# Nanobody variants against a DUF6877 domain-containing protein

Target, a DUF6877 domain-containing protein: MKDGMERINQLLDEYDFPLNAIQMVRERLGDWFISGGKPTDGYVWQQARYLENLIRYGLAERKAVIE

Starting nanobody, numbered sequentially along the chain: QVQLVESGGGLVQAGGSLRLSCAASGFTFSIDGVAWFRRAPGKEREFVAAIRWSDGRTFYTDSVKGRFTISRDHAKNTVSLQMNSLRPEDTAVYYCAALEMVMTRTELSYEDYWGQGTRVTVSA

This is the structural model for those sequences.
């Protein structure tokens, strides 16, 4: 896993997150990148961890596997 | 295709002012924002200022707060950087950049687009 962007995309591929969580991450990362932040920064990993915690507490549903 | 063209660079004495412009074309849908970066000789490119397109919120690196003002002219589809109280350490090539970010339930992606830069030299 090269950066937090890849991890977030992996999580989005596997789980359905609440819309408010998606909006929150979008606003956080938008502000981060527009102010000069980089995809490889630890802040992006923090957003991945936020999403992982939603899974841990049962607040995200696993997506159906499509063959 | 997306094009960004900077203008307004030049030579100015310390304490002086300069106004940079960034003209954007090739976008038919909203970008998320426009930012200015600068690169001094031998240094990494660093963030200077940004403006978010949707609501006009501005962001500044600490060393330029109170001296630089970023603004948007939606009639001309341009972004300007007013640089006041210039110092020799502000000497750099200044680049404008546009950001497109997508964050949905299925995708996170990030694209940026860069101009060729305009040179600013601040003499003592």

All structures, and all verdicts on whether a mutation strengthened, weakened or maintained binding, were computed rather than measured.

## S109Y and Y110N

In the binder's CDR3, S109 grazed target M5, while Y110 lay against target F33 and P39. Mutating both was predicted to impair binding severely, so the starting design remained the template, the best design so far on which each variant was built. The variant could not be placed reliably on the target. A small, polar asparagine probably covered the hydrophobic patch poorly, though the added bulk at 109 may also have mattered.

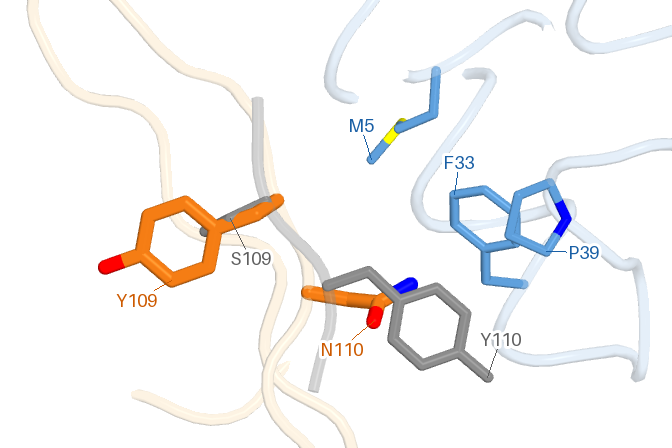
S109Y and Y110N near target M5, F33 and P39, with old side chains in gray, new ones in orange and target residues in blue. Throughout, dashed lines are the polar contacts of just the one model drawn; the discussion ignores those that don't recur across predictions.

## M103L and R105G

Binder M103 sat among target L12, I22, V25 and R26, and its CDR3 neighbor R105 rested on target L19. This variant ranked far lower than the template and gave no dependable model of the complex. Glycine may have loosened the loop, but its effect could not be separated from that of leucine.

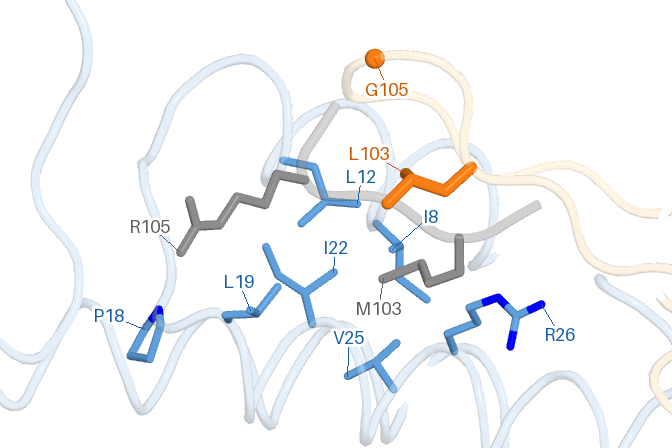
M103L and R105G with target L12, L19, I22, V25 and R26.

## R52S and T104L

R52 in CDR2 formed a salt bridge with target D31, while T104 in CDR3 only brushed target L12 and I22. The calculation strongly disfavored the pair. No trustworthy binding geometry emerged. Serine cannot replace arginine's charge or reach, making loss of the salt bridge a plausible cause, although R52S was not tested alone.

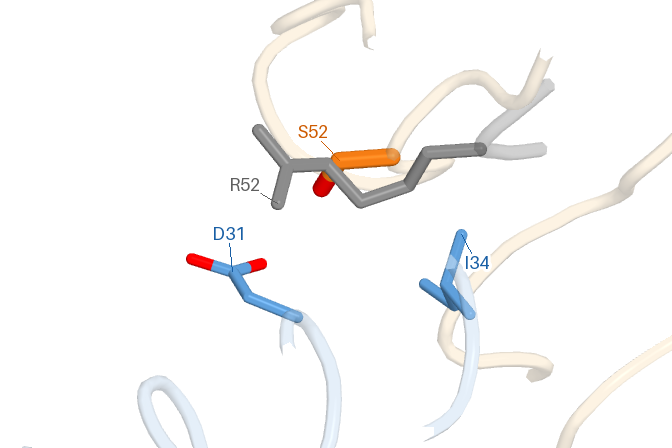
R52S beside target D31 and I34.

## D112I

D112 in CDR3 had no consistent contact with the target. Isoleucine here brought a large predicted gain, and the variant became the template.

The new side chain made only marginal contact with target F33, but the surrounding interface shifted. Binder A35 met target I34, while binder R52 and the acidic D55 both approached target E27. Binder F59, L99 and Y110 lost contacts with target I34, F33 and P39, respectively. These exchanges did not clearly explain so large a gain; removing a charge from the edge of a hydrophobic patch may have mattered more.

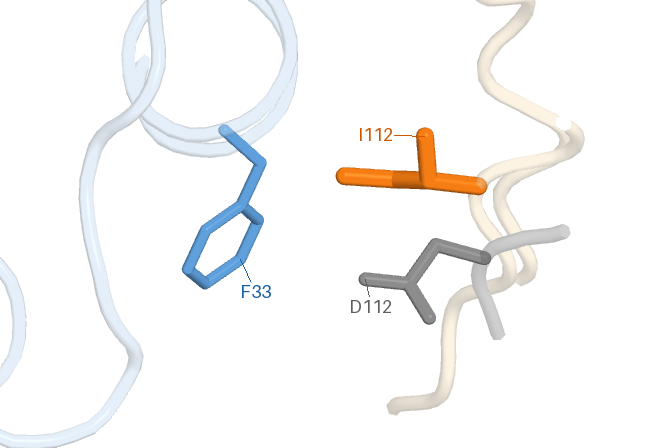
D112I next to target F33.

## D32E and Y110D

D32 in CDR1 made a salt bridge with target R26, and binder Y110 now covered target M5 and F33. The variant came out far behind the new template, and its position on the target was uncertain. Glutamate preserved the charge at 32, so the likelier problem was aspartate facing a nonpolar surface.

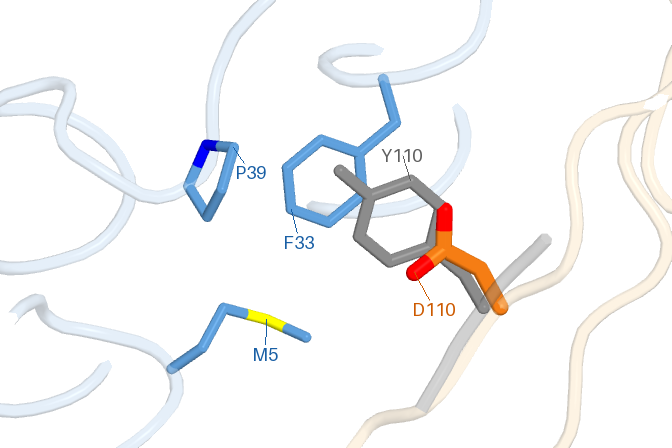
Y110D near target M5, F33 and P39, with the variant overlaid on the template's pose.

## L108Y and S109L

Binder L108 nestled against target M5, I8 and L29, with a backbone hydrogen bond to target N9; binder S109 skimmed target M5. The result was a large predicted loss. Y108 lay against target N9, L12 and D13 instead, without the hydrogen bond, and L109 found no lasting partner. Tyrosine may have been too large for the recess that leucine had occupied.

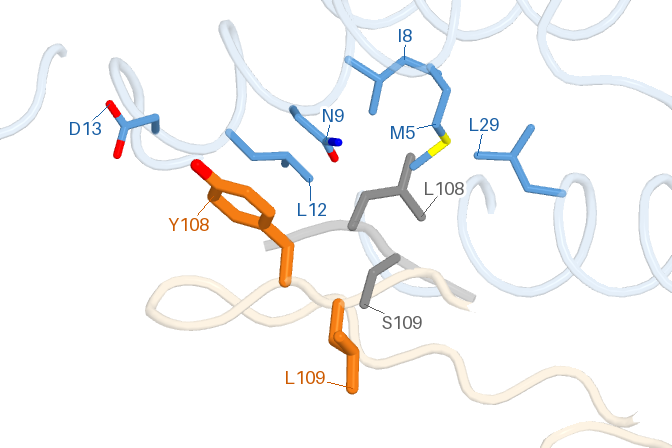
L108Y and S109L among target M5, I8, N9, L12, D13 and L29.

## R105G and Y110D

In the template, binder R105 touched target L19, hydrogen-bonded to the backbone of target F17, and used its own backbone to bond with target K63. Binder Y110 lay on target M5 and F33. Replacing both was predicted to impair binding greatly, and no convincing complex was obtained. Each mutation had appeared in an earlier disfavored pair, so either a more flexible loop or a charge beside target F33 could have been responsible.

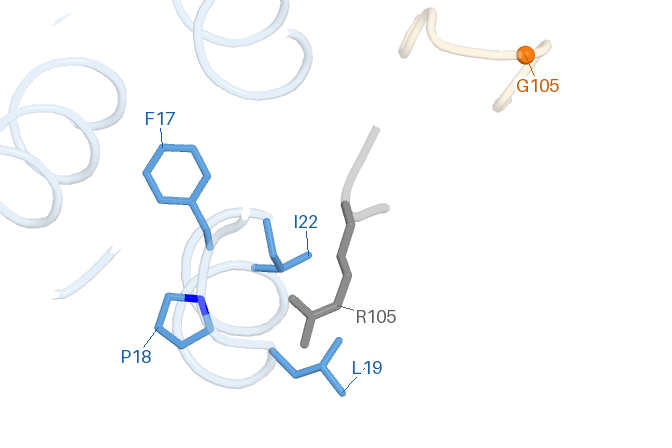
R105G near target F17, P18, L19 and I22, with the variant superimposed on the template's pose.

## A97M

A97, at the base of CDR3, lightly touched target I34. Methionine left predicted binding essentially unchanged and was not kept. It made fuller contact with target I34, and binder L99 regained target F33. There was apparently room for a longer side chain, but little benefit in filling it.

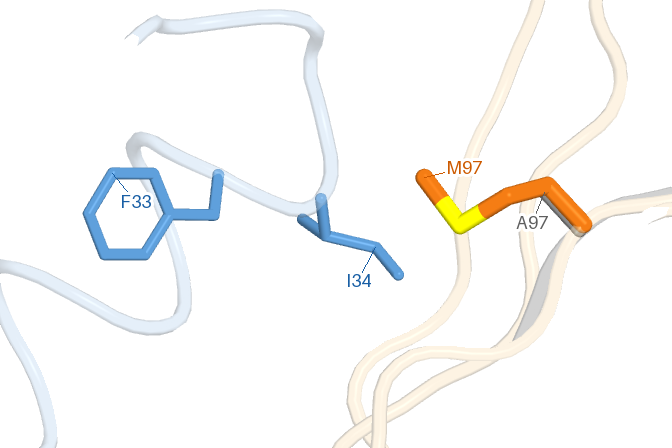
A97M beside target F33 and I34.

## R105Y

This mutation replaced only the binder arginine that contacted target F17, L19 and K63. The variant ranked about level with the template, which was retained. Tyrosine kept the backbone bond to target K63, leaned on that residue and hydrogen-bonded to target D16. A positive charge at 105 therefore seemed dispensable when another large side chain supplied contacts.

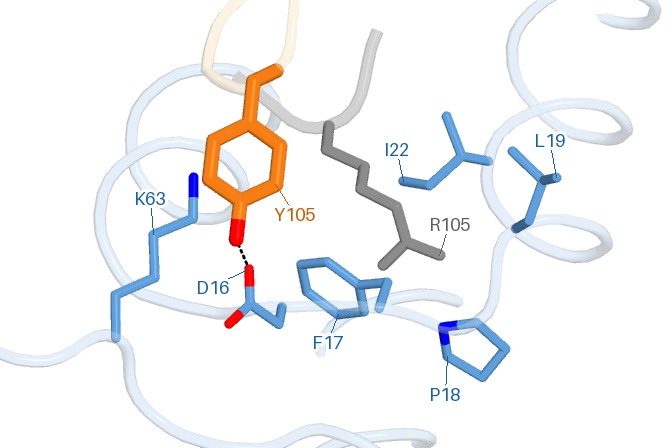
R105Y with target D16, F17, L19 and K63.

## Y110I

Binder Y110, lying over target M5 and F33, was next mutated alone. The calculation showed no clear preference, and the template kept tyrosine. Isoleucine reached the same two target residues. Set against the variants carrying asparagine or aspartate, this suggested that position 110 needed hydrophobic surface more than an aromatic ring.

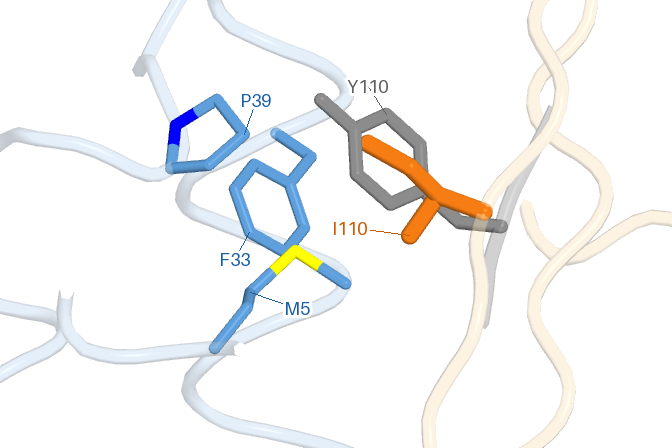
Y110I near target M5, F33 and P39.

## S54K and M103L

S54 in CDR2 had no regular target partner, whereas binder M103 contacted target L12, I22, V25 and R26. The pair was predicted to improve binding, and both mutations entered the template.

K54 also made no stable contact, and L103 retained only target I22 and R26. Binder L108 traded target M5 and I8 for R26, and binder D55 no longer sat close to target E27. Relief of that repulsion may have helped, although binder R105 now lay near the like-charged target K63. Neither mutation could be credited alone, but the result pointed to R105G as the likelier liability in the earlier pairing with M103L.

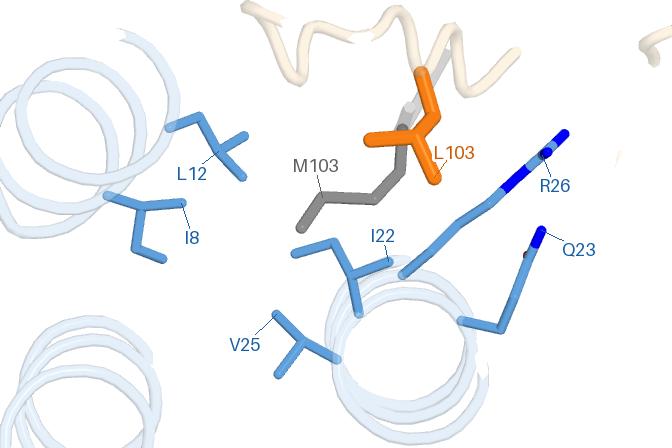
M103L among target L12, I22, V25 and R26.

## R105Y and L108V

Binder R105 now formed a salt bridge with target D16 and still contacted target K63, while binder L108 touched target R26 and bonded to target N9. The variant ranked far lower. Both backbone hydrogen bonds survived, Y105 met target L19 and I22, and V108 met target M5, I8 and L12. The earlier tolerance of R105Y cast suspicion on the shorter, beta-branched valine, but tyrosine also removed a salt bridge in this template.

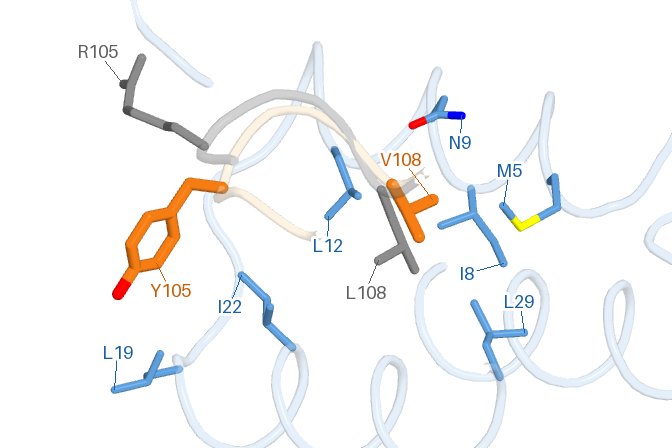
R105Y and L108V with target M5, I8, N9, L12, L19 and I22.

## L99Y

L99 in CDR3 fitted against G30, F33 and I34 on a target helix. Tyrosine was strongly disfavored by the calculation. It kept target G30 and I34 but lost F33. That contact had come and gone in other variants without penalty, so a poor fit of the larger, hydroxyl-bearing ring seemed the better explanation.

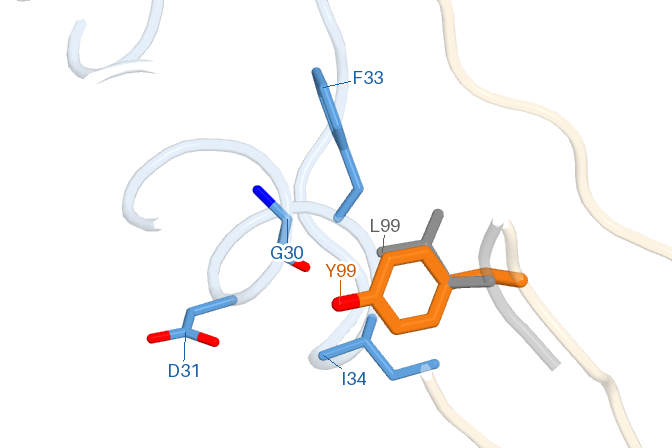
L99Y against target G30, D31, F33 and I34.

## G33W and E107F

Binder G33 in CDR1 was just within reach of target I34, as was binder E107 of target N9 and L12. The variant came out behind in the prediction. Tryptophan spread over target R26, E27, G30 and I34 and hydrogen-bonded to target D31, while F107 stayed peripheral. Binder R105 lost its salt bridge with target D16, so accommodating the new bulk may have cost more than the added contacts returned.

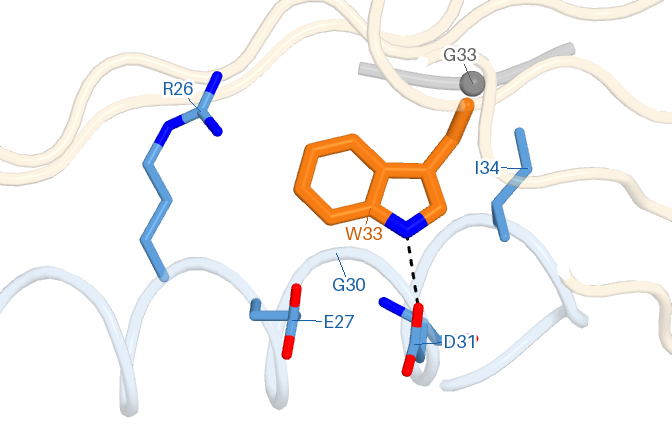
G33W with target R26, E27, G30, D31 and I34.

## F59N and M101I

F59 in CDR2 rested on target D31. M101 in CDR3 stretched across target R26, L29, G30 and F33, with a backbone hydrogen bond to R26. Together the mutations produced a large predicted loss. N59 merely grazed target S35, and I101 kept the hydrogen bond but packed against only target L29 and G30. Reduced coverage at either position probably outweighed a new salt bridge between binder R57 and target D31.

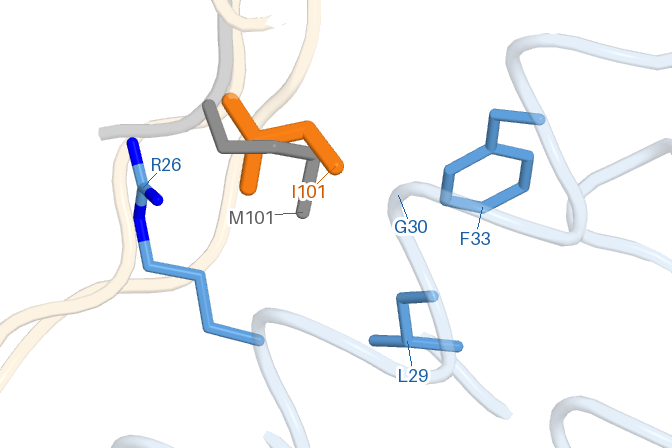
M101I beside target R26, L29, G30 and F33.

## A97V and T106L

Both CDR3 residues made only glancing contacts, A97 with target I34 and T106 with target N9, L12, D13 and K63. The variant ranked lower than the template. The new side chains touched the same residues just as lightly, and binder L103 lost target R26. The contacts offered no clear explanation.

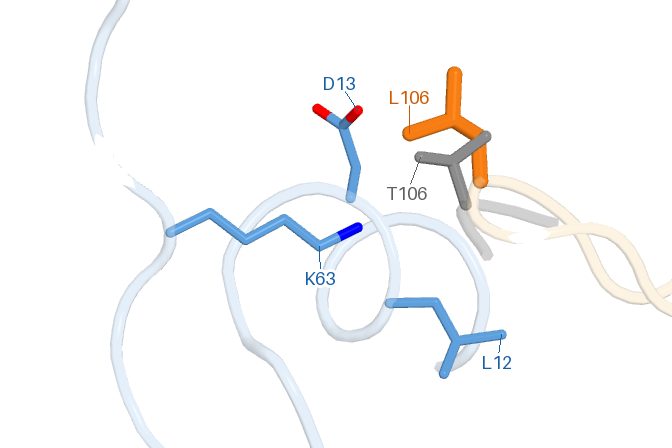
T106L near target L12, D13 and K63.

## V34M and E107T

Binder V34 in CDR1 brushed target I34, and E107 in CDR3 brushed target N9 and L12. This variant was favored by the calculation, and both mutations were kept. Their contacts remained slight, while binder M101 lost target L29 and F33 and binder L103 lost target R26. The contacts did not account for the gain, which might have come from altered packing within the nanobody or removal of a negative charge.

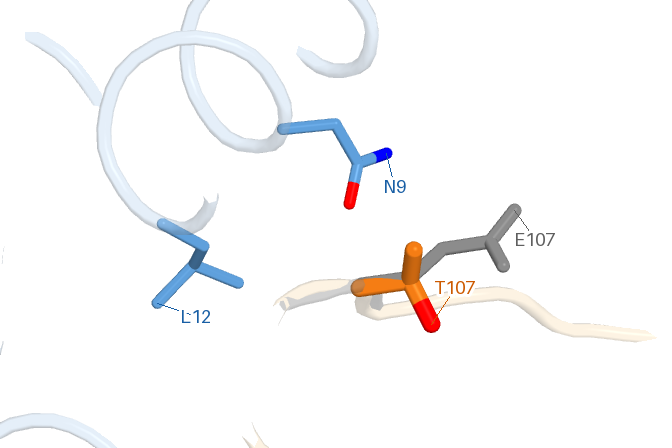
E107T beside target N9 and L12.

## The design with V34M, S54K, M103L, E107T and D112I

The best design overall carried these five mutations. It ranked far higher than the start, and its interface was modelled with confidence.

Final sequence: QVQLVESGGGLVQAGGSLRLSCAASGFTFSIDGMAWFRRAPGKEREFVAAIRWKDGRTFYTDSVKGRFTISRDHAKNTVSLQMNSLRPEDTAVYYCAALEMVLTRTTLSYEIYWGQGTRVTVSA

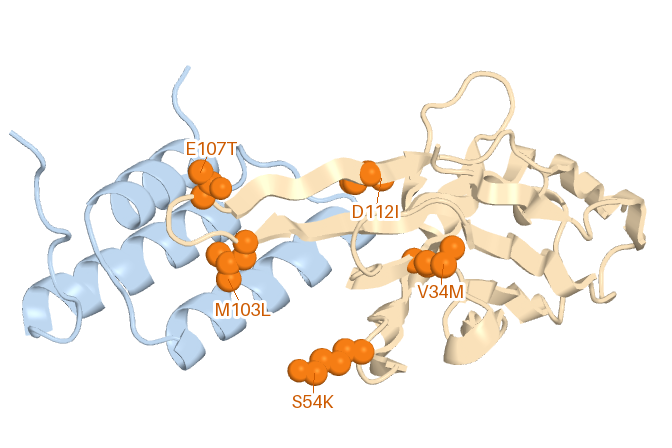
The final complex, with the target in pale blue, the binder in pale orange and side chains that differ from the start as orange spheres.

## What this target wants from a binder

The predictions favored nonpolar coverage of the target surface from G30 to G36, supplied by binder A35, F37, F47, A50, F59, L99, M101 and Y110. Leucine was much preferred to tyrosine at 99, tyrosine and isoleucine served about equally at 110, and paired mutations suggested keeping phenylalanine at 59 and methionine at 101. The only predicted gain traced to a single mutation came from replacing aspartate with isoleucine at 112, near target F33.

Around this patch, the favored design had salt bridges from binder D32 to target R26 and from binder R52 to target E27 and D31. Binder L103 and T106 rested on target I22 and D13, and the backbone at binder 105 and 108 bonded to target K63 and N9. Leucine fared best at 108, while 105 accepted arginine or, in one template, tyrosine.

The calculation disfavored variants with asparagine or aspartate at 110, glycine at 105, serine at 52, or tyrosine or valine at 108, though each came with a second mutation. Extra contact from larger side chains at binder 33 and 97 was not accompanied by a predicted gain.